# Fitting an antibody to an acidic face with exposed aromatic rings

A surface that mixes carboxylates with aromatic rings poses a chemical problem: a binder must cover the rings without stripping water from charges that it cannot pair. The target, an HMA domain-containing protein from an endosymbiont of Galathealinum brachiosum, offered such a surface to an antibody Fv.

Target sequence: MSEQHYFRINGLNDESCVLKIEKALQAKSGVESFEIDFESEMAFIKSELSAEEISRVIDKEGYNAILIPE

Starting binder: VH: QVQLVESGGVVVQPGGSLRLSCAASGFTFSDYAMHWVRQAPGKGLEWVSLIEGDGGDTHYSDSVKGRFTISRDNSKNSLYLQMNSLRTEDTALYYCAKNKSKYNGFETIDAWGQGTLVTVSS VL: QSVLTQPPSASGTPGQRVTISCSGSSANIGGNFVNWYQHLPGTAPKLLIYSNRGRPSGVPDRFSGSKSGTSASLAISGLQSEDEADYYCAADDNSGNVVFGGGTKLTVL

Predicted complex (target, then binder):
Amino acid sequence: MSEQHYFRINGLNDESCVLKIEKALQAKSGVESFEIDFESEMAFIKSELSAEEISRVIDKEGYNAILIPE
Amino acid sequence: QVQLVESGGVVVQPGGSLRLSCAASGFTFSDYAMHWVRQAPGKGLEWVSLIEGDGGDTHYSDSVKGRFTISRDNSKNSLYLQMNSLRTEDTALYYCAKNKSKYNGFETIDAWGQGTLVTVSS
Amino acid sequence: QSVLTQPPSASGTPGQRVTISCSGSSANIGGNFVNWYQHLPGTAPKLLIYSNRGRPSGVPDRFSGSKSGTSASLAISGLQSEDEADYYCAADDNSGNVVFGGGTKLTVL
């Protein structure tokens, strides 16, 4: 059962950072769909994974994902 | 600059067939899913179909399923809609539309063409 | 089929805040992100809000979106005469299709 999450991502220095996070999310089982907006530093993610699991995927790439309440 | 230019809209009789084309420029065409969306006179927007960037997966609204076929030629940066068994309710302005997201994205449209008018009339 | 329901019209005066509702079901809005499109007469539609609350570059921050359960809302604060347009909500459904609302004609009085 997929849920929708919003994250602010700290550490986005240029658009190549977005590609790294996209590749990590694309490779992660349970992540259904995602959109990362470099200008707003926001990520929009639909996934069966918990917010903590998604945050860990992004953090492992060297960024800091902060869950934004709905 | 993203540009989408539709063509092929004409007057056609019920039961007839018609093929629409859309020429795309200003982005890497094969990276993005593409949509057709239509608007009948005096009505709202109605999603018609989508095709994924590689041309593999397609989806259709129930109102056109079995009658319309979406396709793309990535070497020509072109999107197509083959419309068969046309009905008067298919009369509409047909928009070519680009999906915002690349891989594993949401179905969000961030660029539209100006539309091409299809009139199905006896 | 799933149908997103919008009021057919809305109105306000310059400077006011207006909201436009969009009602769906568990088969569309309940499980999927909602987008909003602005359609000015004689032009192509334009993406206004994506993924419930995201704002594309160039869209003023007086436009905002929200979602609760199976319903979504577009809010326009500081209403301006150029905001007079048709507004459509849209969402994926659980079958991989896209569904649109019927549209709301906003009049600025």

All structures and binding effects here were computed and would need confirming by experiment. Binder residues carry H: or L: for the heavy or light chain, and target residues have no prefix. Numbering runs sequentially along each chain. Each mutant was made from, and compared with, the best design so far, called the parent sequence.

## The strands around E35 and F44

The first mutant combined K to F at position H:100, Y to D at H:103 and F to L at L:33. H:K100 had formed a salt bridge with E35, H:Y103 had grazed Q26 and F34, and L:F33 had rested against Q4, Y6, F44 and I45. The predicted verdict was a large loss, with no reliable placement on the target. Removing a positive charge and adding a negative one probably suited this acidic face poorly.

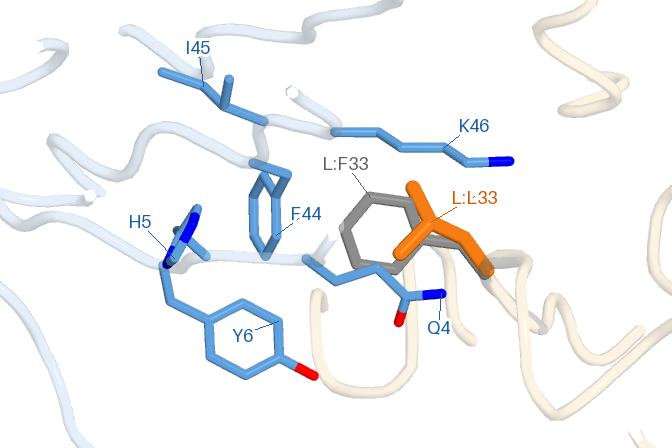
F to L at L:33, overlaid on the parent's pose near Q4, Y6 and F44, with the old side chain gray, the new one orange and target residues blue. The close-ups each come from a single predicted structure, whose polar contacts are dashed; only those that persist from model to model count as bonds in the text.

Next came E to S at position H:52, T to N at H:108 and S to N at L:51. Only L:S51 had made steady contact, against F44. The combination was likely an improvement and became the parent sequence. Both asparagines hydrogen-bonded to E35, plausibly because their amides reached farther than the old hydroxyls, while H:S52 made no lasting contact. H:K100 now paired with D37, and H:Y103 engaged E22 and E35, although H:N104 let go of F34.

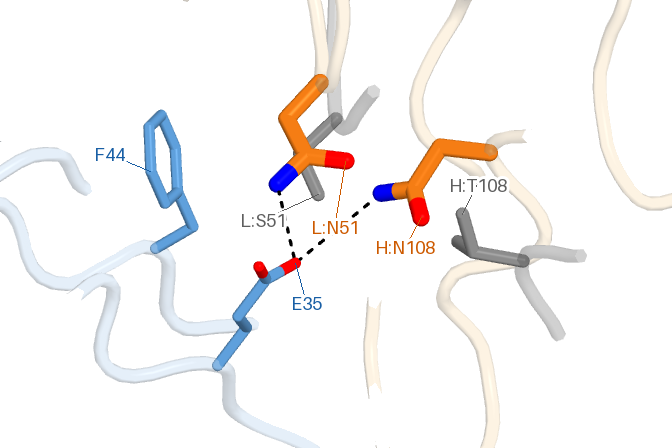
S to N at L:51 and T to N at H:108, with target E35 and F44.

N to S at position L:32 was paired with G to A at L:54. L:N32 had bonded to Q4 through its backbone, and L:G54 had lacked a steady partner. This form was predicted to grip more tightly, and both substitutions were carried forward. Serine kept the backbone bond, and the new methyl group met F44. H:K100 and L:S57 also engaged E39, while the H:N108–E35 bond and the L:Y50–F44 contact disappeared. The added nonpolar contact and the recruitment of E39 may both have helped.

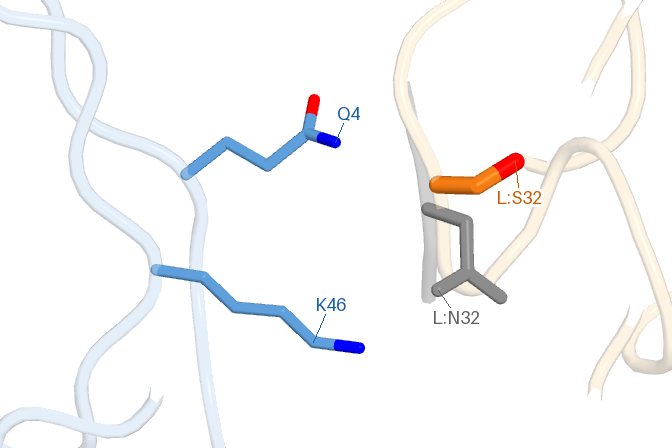
N to S at L:32, with target Q4 and K46.

## CDR-H3 and the light-chain loops

Another mutant carried N to I at position H:104, F to Y at H:106 and F to L at L:33. H:N104 had brushed S33, H:F106 had covered S33, F34, E35 and F44, and L:F33 had met Q4 and F44. In the model, binding appeared worse. The antibody docked differently, with the H:I104 backbone bonded to Y6, H:Y106 against Y6 and I68, and L:L33 against M42. Giving up the original seat of H:F106 may have been costly.

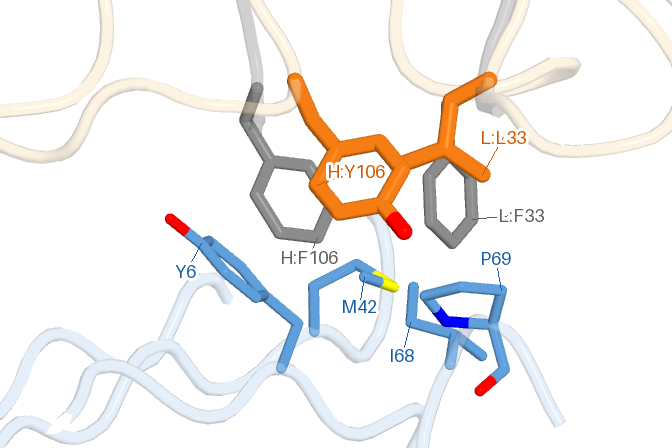
F to Y at H:106 and F to L at L:33 near Y6, M42 and I68, with the old binder overlaid on the new pose.

K to S at position H:100 came with Y to E at H:103. The lysine had bridged to D37 and E39, while the tyrosine had hydrogen-bonded to E22 and lain against E22, F34, E35 and I36. The computed verdict was a heavy loss, and the model could not settle on a complex. Serine could form no salt bridge, and a glutamate near E22 and E35 would probably have been repelled.

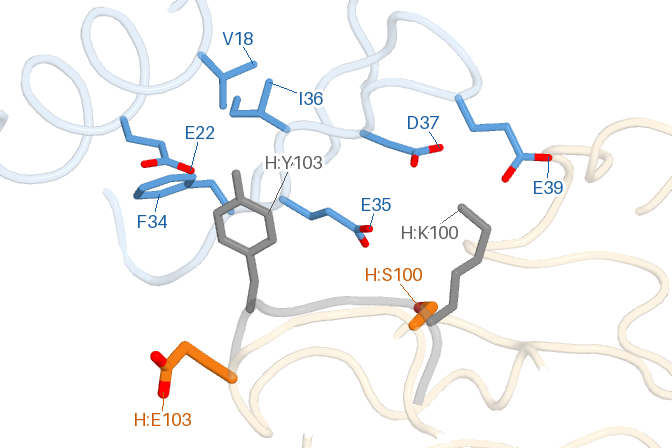
Y to E at H:103 and K to S at H:100, overlaid on the parent's pose near E22, E35, D37 and E39.

S to G at position L:32 accompanied P to D at L:56. The serine's backbone had bonded to Q4, and the proline had just reached E39. The pair was likely a setback. Glycine preserved the Q4 bond, but aspartate found no stable partner, L:S57 lost its bonds to E39, and H:K100 released D37. An acid so near E39, or looser loops, could have been responsible.

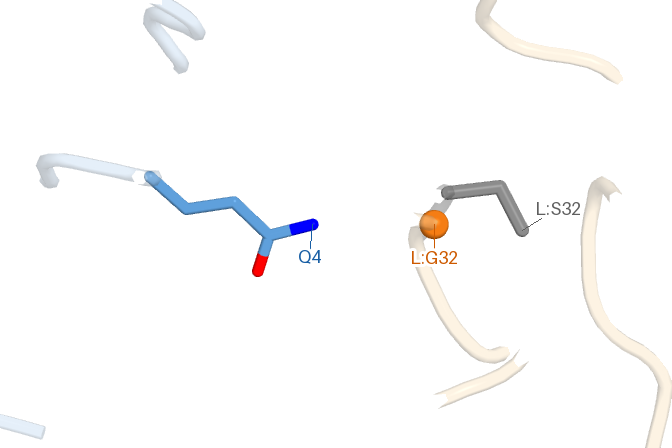
S to G at L:32, with target Q4.

Y to A at position H:103 and F to V at L:33 shrank two aromatic residues, the first from the site between E22 and residues 34 to 36, the second from Q4 and F44. This form was expected to grip far less tightly, and no dependable docking emerged. The smaller side chains presumably left too much surface uncovered, though their effects could not be separated.

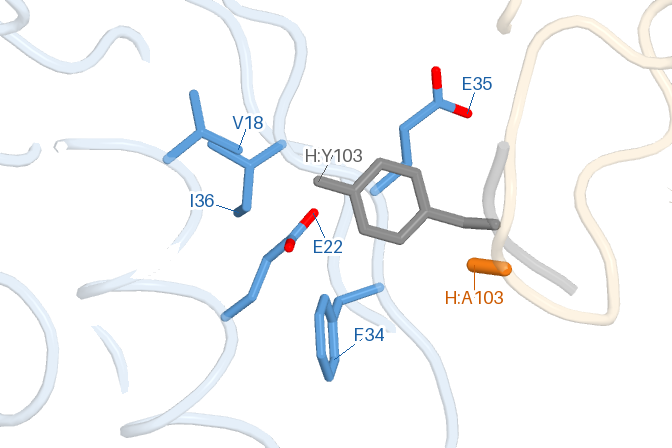
Y to A at H:103, with target E22, F34, E35 and I36.

## CDR-L2 and the aromatic patches

The following mutant joined F to I at position L:33, N to T at L:51 and R to P at L:53. L:F33 had touched Q4 and F44, L:N51 had bonded to E35 and leaned on F44, and L:R53 had lain against Y6 while bonding to the P69 backbone. Modelled binding appeared much worse, and the antibody's position was uncertain. Proline lacked arginine's reach and hydrogen-bond donors, and the two beta-branched residues may have fitted badly around F44.

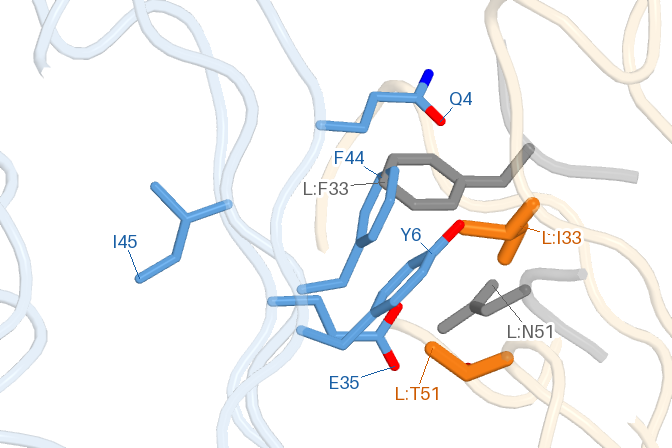
F to I at L:33 and N to T at L:51, with target Q4, E35 and F44.

Y to F at position H:103 removed the hydroxyl from the ring that had bonded to E22, while F to Y at L:33 added one to the ring facing Q4 and F44. The predicted verdict was a loss. Both rings kept their neighbours, but the E22 hydrogen bond vanished, as did the side-chain bond from L:S57 to E39. This suggested that the H:Y103 hydroxyl was useful, although L:Y33 may have shared the blame.

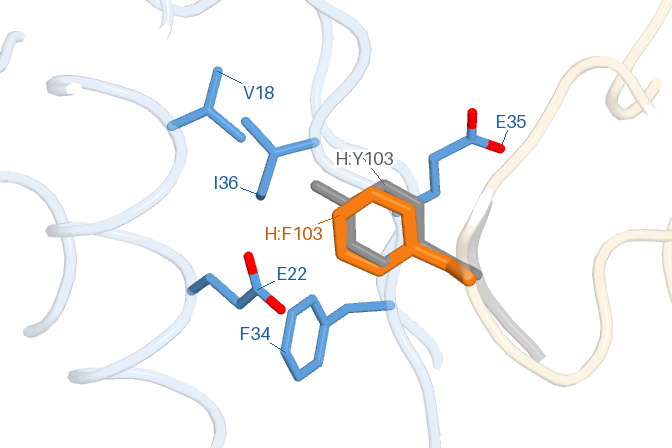
Y to F at H:103, with target E22, F34, E35 and I36.

G to K at position L:31 was combined with N to S at L:51 and R to K at L:53. The glycine's backbone had bonded to K46, L:N51 had contacted E35 and F44, and L:R53 had contacted Y6 and P69. The set was likely a major setback, and it yielded no trustworthy arrangement. A lysine beside K46 may have been repelled, or the shorter residues in CDR-L2 may have held less well.

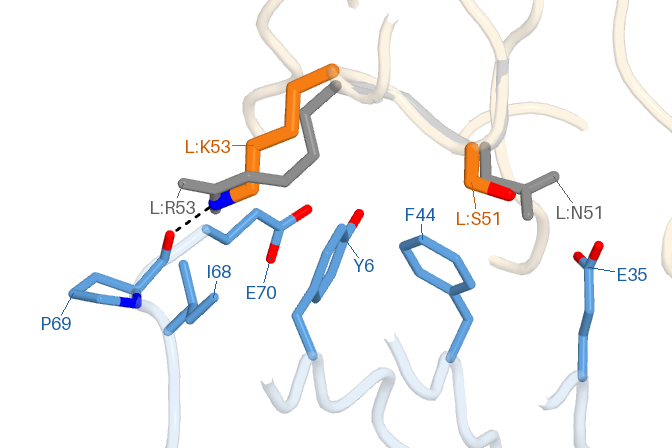
R to K at L:53 and N to S at L:51, with target Y6, E35, F44 and P69.

K to S at position H:100 was then paired with N to S at L:51, replacing the partner of D37 and E39 and a partner of E35 and F44. This form was computed to hold the target far more weakly, without a well-defined binding geometry. Two short, neutral side chains probably served the cluster of acids poorly.

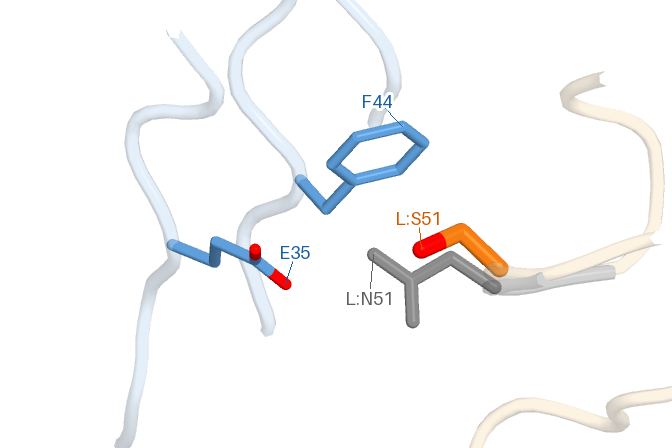
N to S at L:51, overlaid on the parent's pose beside E35 and F44.

A further mutant carried K to F at position H:100, F to L at H:106 and R to Y at L:53. These residues had engaged, respectively, D37 and E39, residues 33 to 35 and F44, and Y6 and P69. In the model, binding appeared much poorer, and no convincing complex formed. Losing two positive charges opposite an acidic surface was a plausible cause, as was the smaller residue at H:106.

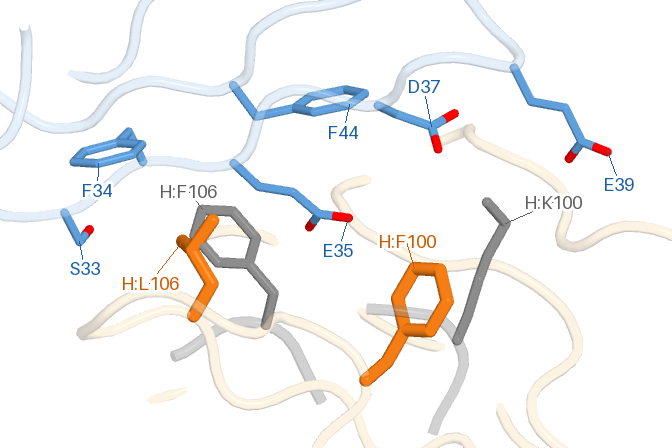
F to L at H:106 and K to F at H:100, with target F34, E35, D37, E39 and F44.

N to S at position L:51 and R to K at L:53 were also tried with no third substitution, at the sites facing E35 and F44 and facing Y6 and P69. The predicted verdict was a large loss. Yet serine retained both partners and lysine still bonded to the P69 backbone. Lysine lost touch with Y6, which L:F33 picked up. These modest differences did not explain the size of the drop.

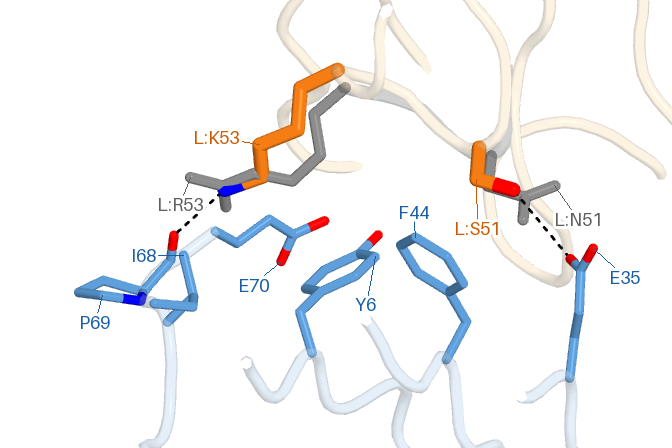
R to K at L:53 and N to S at L:51, with target Y6, E35, F44 and P69.

## The E39 loop and the central rings

F to L at position L:33 was combined with S to R at L:57. L:F33 had lain against Q4 and F44, and L:S57 had bonded to E39 through both backbone and side chain. The pair was likely a large improvement and became the parent sequence. Leucine kept only F44, and arginine only the backbone bond. New contacts linked L:G30 to Q4, L:N52 to E70 and L:R53 to M42, while the H:K100–D37, H:F106–S33 and L:S32–Q4 contacts lapsed.

Leucine may have let the light chain reseat, and arginine may have added general attraction to the acidic surface. Neither was tested alone, and the same leucine had appeared in two mutants that fared worse.

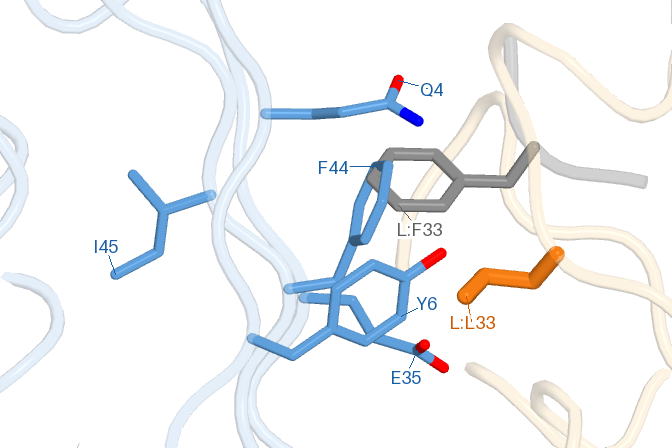
F to L at L:33, with target Q4, Y6 and F44.

Y to W at position H:103 came with F to L at H:106. The tyrosine had bonded to E22 and covered residues 34 to 36, while the phenylalanine had met F34, E35 and F44. This form was predicted to grip far less tightly. The binder shifted: tryptophan left E22, bonded to Q4 and E35, and spread from Y6 to K46, while leucine retained only F44. The H:K100–E39 salt bridge and the backbone bonds of L:G30 and L:G31 were lost. Broad contact by one ring apparently could not replace those anchors.

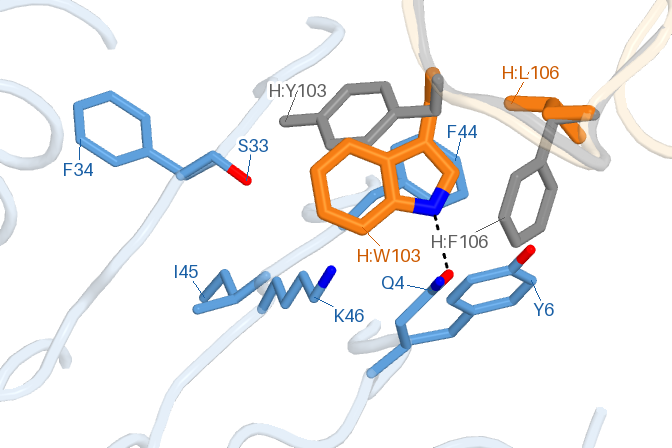
Y to W at H:103 and F to L at H:106 near Q4, Y6, F34 and F44, with the old binder overlaid on the new pose.

## What the site wanted from a binder

The best design was the mutant that introduced L:L33 with L:R57, having inherited H:S52, H:N108, L:S32, L:N51 and L:A54. Its interface was modelled with confidence, and it was predicted to bind far better than the starting antibody.

Final binder: VH: QVQLVESGGVVVQPGGSLRLSCAASGFTFSDYAMHWVRQAPGKGLEWVSLISGDGGDTHYSDSVKGRFTISRDNSKNSLYLQMNSLRTEDTALYYCAKNKSKYNGFENIDAWGQGTLVTVSS VL: QSVLTQPPSASGTPGQRVTISCSGSSANIGGSLVNWYQHLPGTAPKLLIYNNRARPRGVPDRFSGSKSGTSASLAISGLQSEDEADYYCAADDNSGNVVFGGGTKLTVL

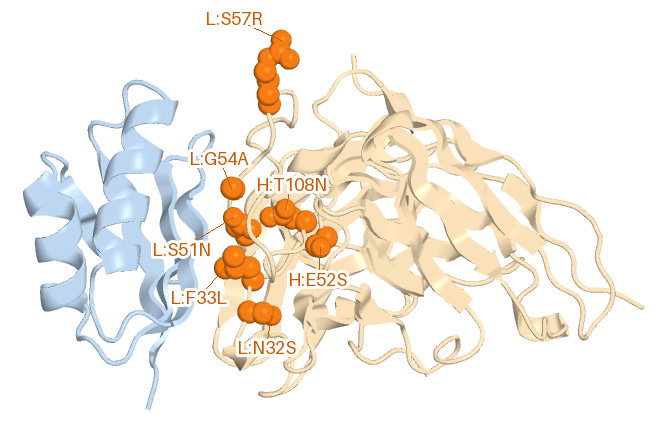
The final complex, with the target pale blue, the binder pale orange and side chains that differ from the start as orange spheres.

The predictions favored positive charges and hydrogen-bond donors opposite the acids: H:K100 at E39, H:S101 and L:N51 at E35, L:Y50 at D37 and L:K67 at E70. They favored tyrosine at H:103, whose ring covered residues 34 to 36 while it bonded to E22, and nonpolar cover for F44 from H:F106 and, alongside L:R57, from L:L33. Arginine at L:53 reached M42 and P69, while backbone bonds from L:G30, L:G31 and L:R57 held Q4, K46 and E39.

Because substitutions always came in groups, these preferences remained inferences. The predictions argued against adding acids near the target's own, removing the charge at H:100, replacing H:Y103 or H:F106, and shortening L:N51 and L:R53 together.